# Fitting a nanobody to the strands and loops of an SseB domain

This site on an SseB protein N-terminal domain-containing protein from Actinomycetes poses a mixed chemical problem. Its strands expose aromatic and aliphatic side chains among serines and glutamines, so a binder must cover greasy surface while satisfying nearby polar groups. All structures and outcomes here are computed predictions and may not reflect real binding.

Target sequence: MSYSVFVQRFAHGDAAPMDDALAQELLAPYVVRSEPEFGFVRIAASDGGRADVYASPGSLMVSRFSWGGILDVLAGLVERLDAVLLLQEGVAVLATAGQRAHLPPELQPDAVVVDLTGAAVRAVIEGL

Starting nanobody: EVQLVESGGGLVQAGGSLRLSCVASGISISGDILAWYRQPPGNERDWVATIVGKFADYADSVKGRFTVSRDNAKNTLYLQMNSLEPEDTATYYCWDANNNIWGQGTLVTVSS

The predicted pose of the binder on its target:
């Protein structure tokens, strides 16, 4: 089964604007296919792993991806955007403990704080 | 054999409400990240809402008026649309991000 994650910034318990232009800029070096009318890009990491990325105002959906280098790309992206990585099970992966208070209440109890790397993200997903 | 089928669209007066359904067959959508999109006549397809576990996120234009939900027992995604405006006129599509499957769409027309 494919796996999907959601990249979103939060503030004051709710979804907050994310720098969409910065998101596009950070993804650009990895893009191998683009369909702008759908906000779609396919990216490839240096290890040949791929992901489908769908951009909406203030968020990114990332699906159908390999767990190697793609997770490193996602970890870097999330950190640069001051965002969180929301796993499809509803677990938020946070770069700092301070981010927990900014999540919607329903996401706070299961949130985990990690040193935001691809390996740490993978460990959280595999532990679920 | 795997498909998403939307229903519940139709003609409604401004200020009215509709509830859209998206029933999956051939796959389970339980646990998947699901979304609603819409395509206004003559325009590009726009994101409307996404549901991830218990969390729902909405486009600014629909926030407070639309509610996305799901019923895993019925393998169904819903969109409750309240306080409809003529600008909400569009074909509405459901999407399963995990499987990259779109429904066929259901037309919503909001008359002024």
């Amino acid at each position: 089964m494919s796996y999907s994650v959601f990249v979103q910034r939060f503030a004051h318990g709710d979804a907050a604007p994310m720098d969409d232009a910065l998101a596009q800029e950070l993804l650009a070096p990895y893009v191998v296919r683009s369909e702008p009318e759908f906000g779609f890009v396919r990216i490839a990491a240096s290890d040949g792993g791929r992901a489908d990325v769908y951009a909406s105002p203030g968020s990114l959906m990332v699906s159908r991806f390999s767990w190697g280098g793609i997770l490193d790309v996602l970890a870097g992206l999330v950190e640069r955007l001051d965002a969180v990585l929301l796993l499809q099970e509803g677990v938020a992966v946070l770069a700092t403990a301070g981010q927990r208070a900014h999540l919607p209440p329903e996401l706070q109890p299961d949130a985990v704080v990690v040193d935001l790397t691809g390996a740490a993200v993978r460990a959280v997903i595999e532990g679920l | 054999e795997v498909q998403l089928v939307e229903s519940g669209g139709g003609l409604v007066q401004a200020g009215g409400s509709l509830r859209l359904s998206c029933v999956a067959s051939g796959i389970s959508i339980s646990g998947d990240i699901l979304a609603w999109y819409r395509q206004p006549p003559g325009n590009e397809r726009d994101w409307v809402a996404t549901i991830v576990g218990k969390f729902a996120d909405y486009a600014d234009s629909v926030k407070g008026r639309f509610t996305v939900s799901r019923d895993n027992a019925k393998n169904t995604l819903y969109l409750q649309m309240n306080s409809l405006e003529p600008e909400d006129t569009a074909t509405y599509y459901c999407w399963d991000a995990n499987n990259n499957i779109w429904g066929q769409g259901t037309l919503v027309t909001v008359s002024s």

Numbering runs sequentially along each chain, not by an antibody scheme. Replacements are always in the binder, and each mutant is built on and compared with the template, the best design so far.

## The three CDRs across the target's strands

Is D57→F + A97→L likely to make the binder stickier toward the target? Yes, likely much stickier, and this mutant becomes the template. In CDR2, D57 touches only target F6, whereas F57 spreads over F6, Q8, F10, A15 and L86. In CDR3, L97 keeps alanine's contacts with target M61 and S63, adds S4 and Y54, and gains a backbone hydrogen bond to R64. Both plausibly bury more nonpolar surface, though their shares of the gain are unknown.

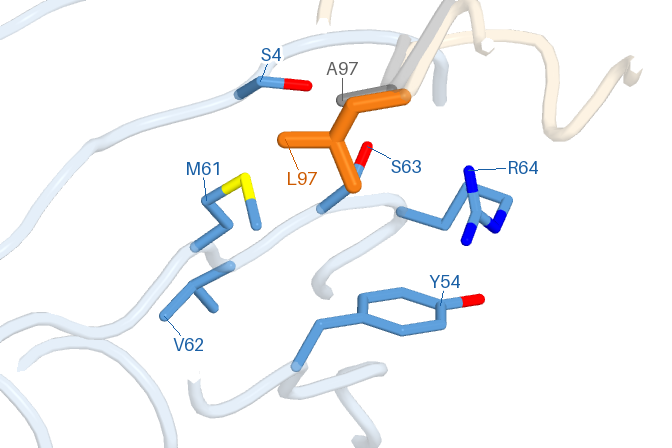
A97→L beside target S4, Y54, M61, S63 and R64, with the old side chain gray, the new one orange and target residues blue. Only one of the repeated predictions is pictured each time, with dashes for its possible hydrogen bonds; a bond that most other predictions lack is treated as absent in the text.

How would I33→V + F55→N change the binder's engagement with the target? It is predicted to weaken engagement greatly, leaving no reliable pose. In the template, I33 of CDR1 rests on target S4, V5 and Q88, and F55 of CDR2 on the helical E106 and L107. Both replacements remove hydrophobic bulk, so either could be responsible.

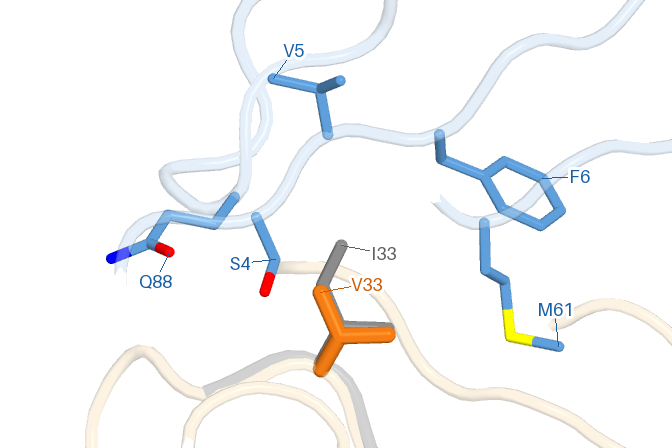
I33→V laid onto the template's pose, near target S4, V5 and Q88.

Is G53→Q + N100→T worse at binding than the template? Yes, it is predicted to be far worse and cannot be placed with confidence. G53 in CDR2 only grazes target Q88, and N100 in CDR3 leans on target R64. These light contacts do not explain so large a loss.

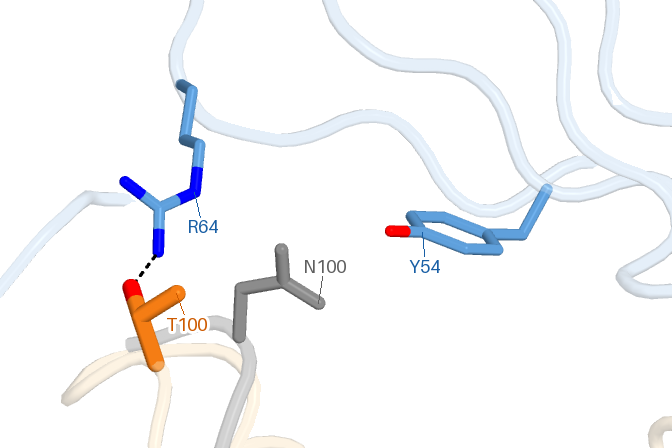
N100→T near target Y54 and R64.

Is L97→V + N98→P predicted to be the better binder? No, it is predicted to be far worse, with no dependable pose. Valine shortens the side chain lying against target Y54 and M61. Proline lacks both a backbone NH and the amide of N98, a residue that hydrogen-bonds to target S2, S4, R64 and Q88, so packing and bonding may both suffer.

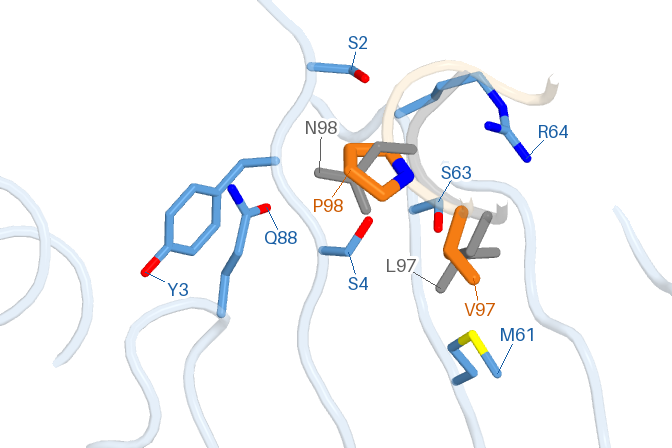
L97→V + N98→P among target S2, S4, M61, S63, R64 and Q88.

If we swap in I33→L + F55→L, does the binder hold on any differently? Yes, it is expected to lose much of its hold, and its placement becomes uncertain. Both positions stay hydrophobic, which suggests that shape matters, whether isoleucine's branching against target V5 or phenylalanine's ring against target L107.

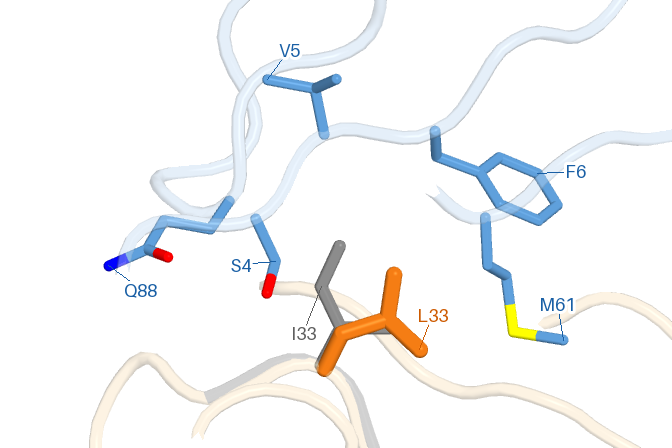
I33→L laid onto the template's pose, near target S4, V5 and Q88.

## Around target Q88 and F6

If G31→N + A56→G went into the binder, would the complex be more or less stable? It is predicted to be more stable, and both replacements join the template. In CDR1, a glancing contact with target Q88 becomes a backbone hydrogen bond from N31. Position 56 has no lasting target contact either way, though glycine may let CDR2 settle differently. Binder G53 now also bonds to target Q88, and binder K63 regains its starting salt bridge to target D14.

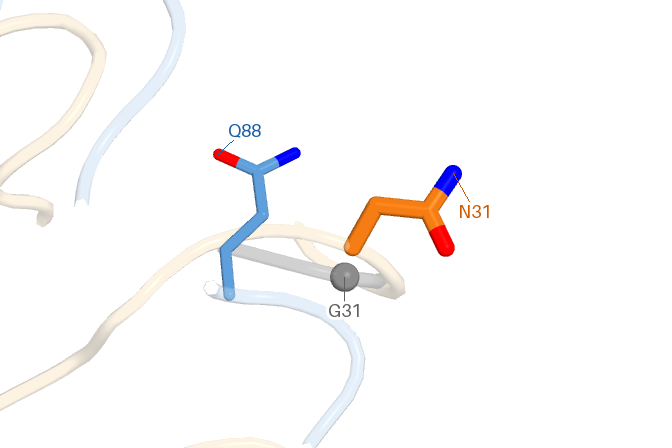
G31→N beside target Q88.

Is G53→N + F57→W likely to make the binder stickier? No, likely far less sticky. N53 trades glycine's backbone-to-backbone bond with target Q88 for a bond to the backbone of E89. W57 keeps target F10, A15 and L86 but loses F6 and Q8, so the larger ring may fit this patch poorly.

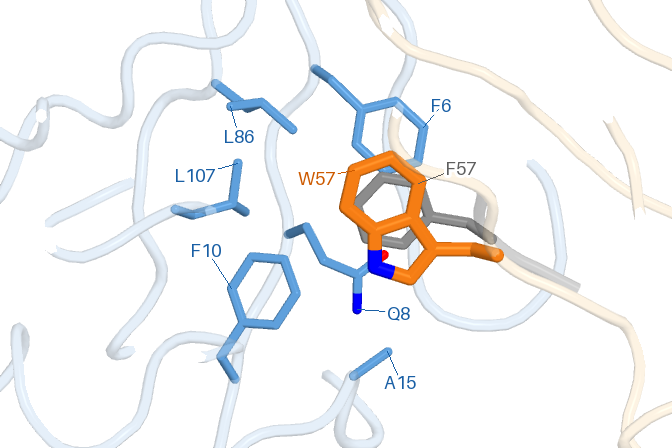
F57→W among target F6, Q8, F10, A15 and L86.

How would I33→V + N98→D change engagement? It is expected to weaken it sharply, and no trustworthy pose emerges. Valine trims the side chain facing target S4 and V5. Aspartate matches asparagine's shape but adds charge and lacks its side-chain donor, which could upset the bonds to target S2, S4 and Q88.

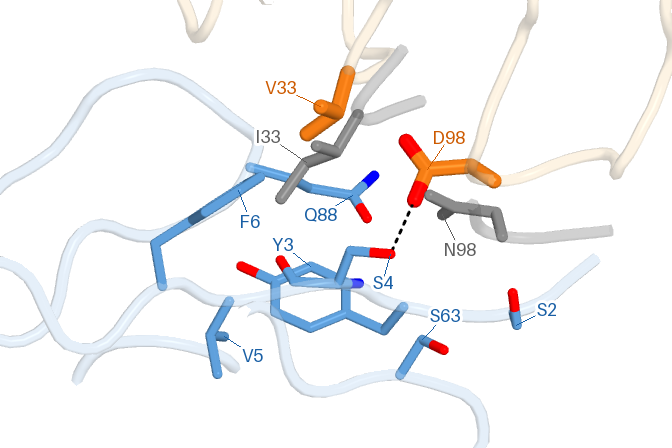
I33→V + N98→D near target S2, S4, V5, F6 and Q88.

Is F57→M + N100→D worse at binding than the template? Yes, it is predicted to be worse. M57 retains only target F6 from the patch that phenylalanine covers, while D100 still rests on target R64 without forming a salt bridge. Lost coverage may contribute, but the two effects cannot be separated.

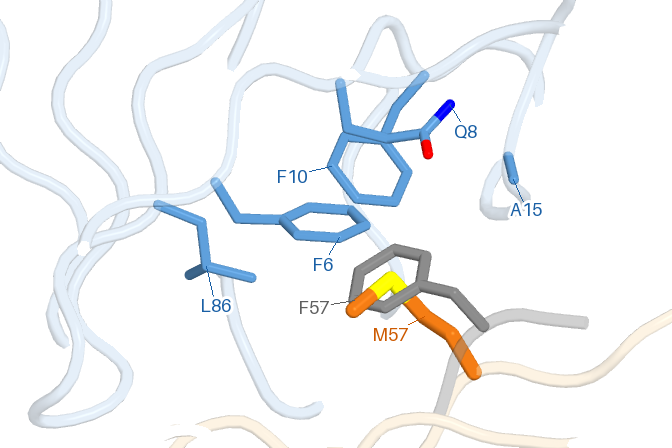
F57→M among target F6, Q8, F10, A15 and L86.

Is N31→L + I33→V predicted to be the better binder? No, it is predicted to be much worse. L31 preserves the backbone bond to target Q88. V33 keeps Q88 but exchanges target S4 and V5 for F6, and binder F57 loses its own contact with F6. This third setback involving V33 casts suspicion on valine without isolating it.

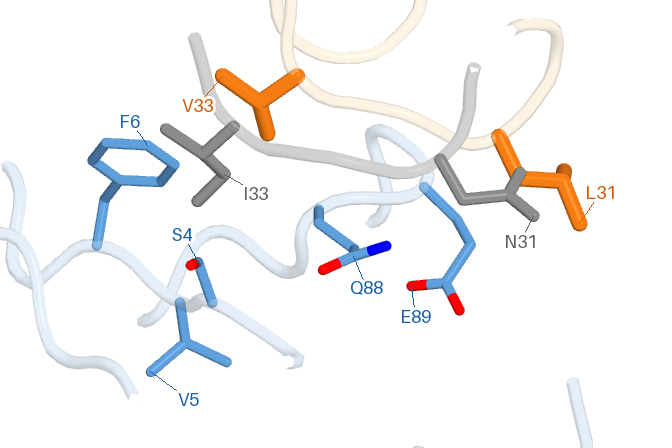
N31→L + I33→V near target S4, V5, F6, Q88 and E89.

## The CDR3 contacts and the CDR2 patch

If we swap in N98→D + N100→H, does the binder hold on any differently? Yes, its modelled hold is far weaker. D98 still bonds to target S2 and S4 but gives up Q88, R64 and the bond to the S2 backbone, and binder L97 also loses its bond to R64. H100 gains packing and a hydrogen bond with target Y54, apparently too little to offset the thinner network.

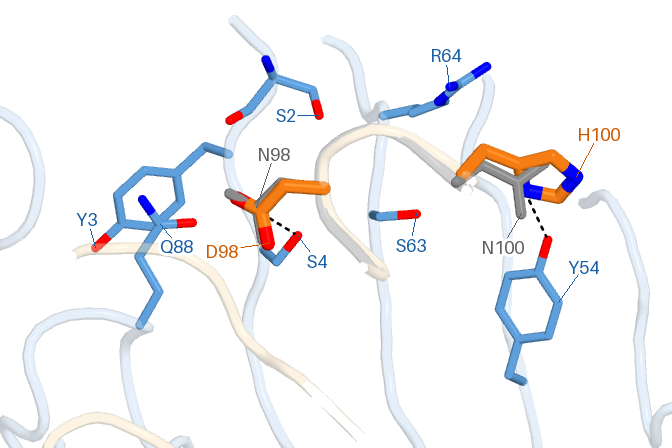
N98→D + N100→H near target S2, S4, Y54, R64 and Q88.

With G53→E + F57→I, would the complex be more or less stable? It is predicted to be about equally stable, so the template stays. E53 drops the backbone bond to target Q88 and lies against E89 and G90. I57 touches only target F6, but binder F55 picks up target F10 and E106. These new contacts may compensate, so neither G53 nor F57 appears indispensable.

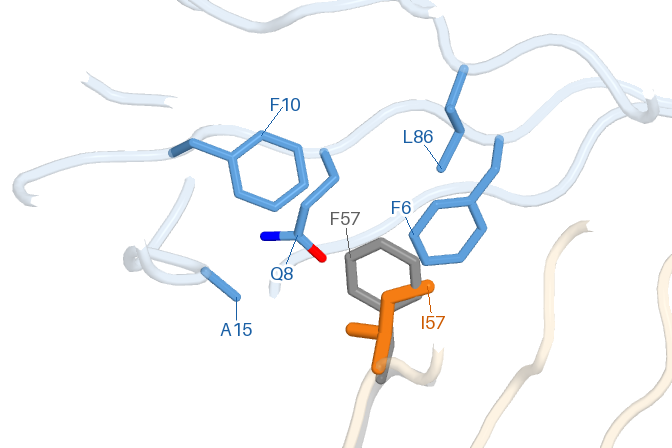
F57→I among target F6, Q8, F10, A15 and L86.

Is N31→H + N98→L likely to make the binder stickier? No, likely much less sticky, with no well-defined pose. N31 bonds to target Q88 through its backbone, which histidine could in principle also do. Leucine cannot make N98's side-chain bonds to target S2, S4 and Q88, making it the likelier cause.

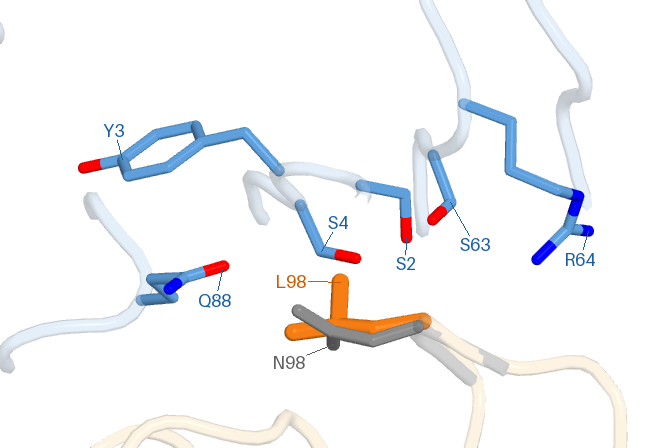
N98→L laid onto the template's pose, near target S2, S4, R64 and Q88.

How would N31→G + L97→Y change engagement? It is predicted to weaken it substantially. G31 loses the bond to target Q88 and only brushes it. Y97 keeps target Y54, M61 and the R64 bond but no longer packs against S4 or S63, and binder W95 loses target M61. The flat ring may suit this spot less well than leucine's forked tip.

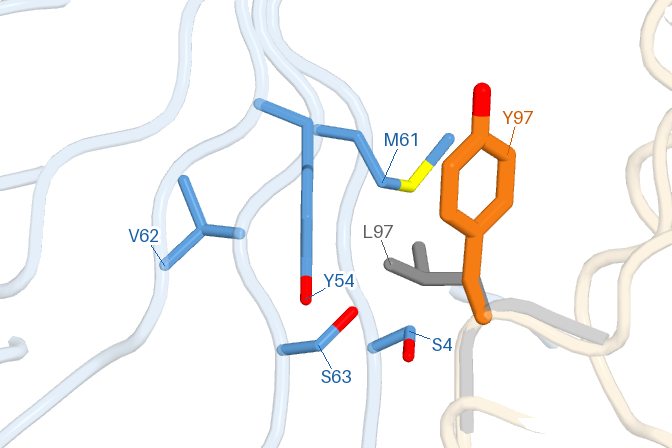
L97→Y among target S4, Y54, M61 and S63.

Is V52→Y + N98→E worse at binding than the template? Yes, it is predicted to be far worse, and its position is unresolved. V52 of CDR2 nestles among target F6, L86 and Q88, where tyrosine may be too bulky. Glutamate adds length and charge to the polar network around binder position 98, so either could be disruptive.

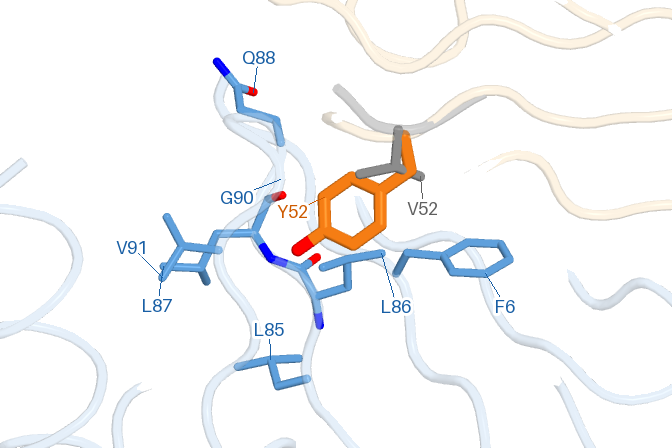
V52→Y laid onto the template's pose, near target F6, L86 and Q88.

Is I33→V + F57→Y predicted to be the better binder? No, it is predicted to be far worse, and the pose shifts. Y57 hydrogen-bonds to target Q8 but leaves F6, F10, A15 and L86. V33 again trades target S4 and V5 for F6, and binder G53 loses its bond to target Q88. One new polar bond seems a poor exchange for that packing.

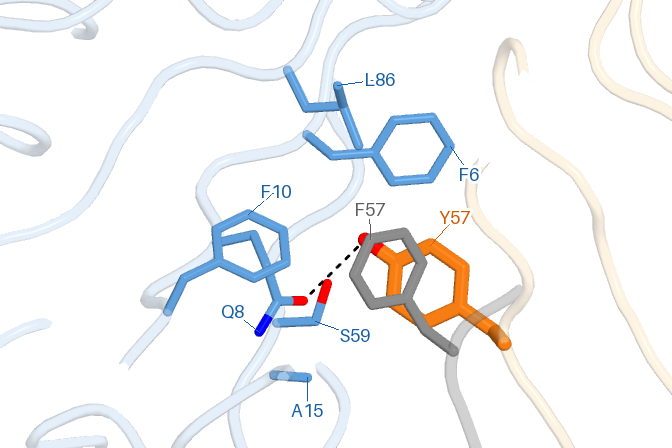
F57→Y among target F6, Q8, F10, A15 and L86.

If we swap in N31→G + L97→I, does the binder hold on any differently? Yes, it is expected to hold far less well. G31 keeps the backbone bond to target Q88 this time, although binder G53 loses its own. I97 still bonds to target R64 but packs only against M61, abandoning S4, Y54 and S63, and binder W95 loses target M61. Branching close to the backbone may deny isoleucine the reach of leucine.

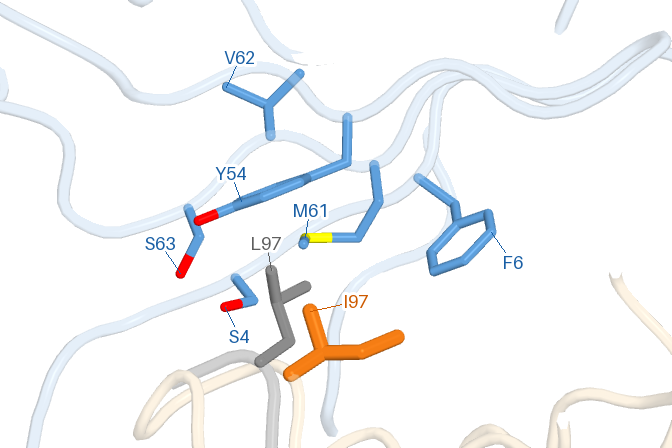
L97→I among target S4, Y54, M61 and S63.

## The whole interface

The best design carries G31→N + A56→G + D57→F + A97→L. It has a confidently modelled interface and is predicted to bind far better than the start.

Final nanobody: EVQLVESGGGLVQAGGSLRLSCVASGISISNDILAWYRQPPGNERDWVATIVGKFGFYADSVKGRFTVSRDNAKNTLYLQMNSLEPEDTATYYCWDLNNNIWGQGTLVTVSS

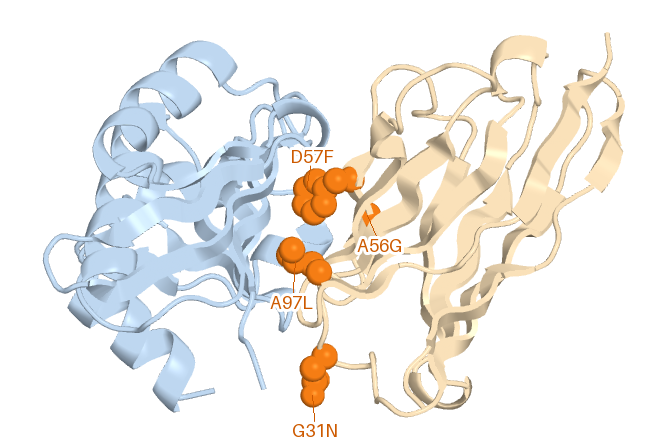
The final complex, with the target pale blue, the binder pale orange and side chains that differ from the start as orange spheres.

The predictions favor hydrophobic side chains of particular shapes over the target's strands. Binder L97, beside W95, covers target Y54 and M61, while I33 meets target S4 and V5. Binder F57 spans the patch around target F6, F10 and L86, with compact V52 alongside and F55 on target P104 and L107. Isoleucine at 57 is comparable when paired with E53.

On the polar side, the predictions favor a neutral amide at binder 98, linking target S2, S4 and Q88. Backbone bonds from binder N31 and G53 to target Q88, and the salt bridge from binder K63 to target D14, complete the interface.

They disfavor mutants with valine or leucine at 33, tryptophan, tyrosine or methionine at 57, valine, isoleucine or tyrosine at 97, and acidic or nonpolar residues at 98. Because every replacement comes with a partner, these preferences remain inferences from pairs.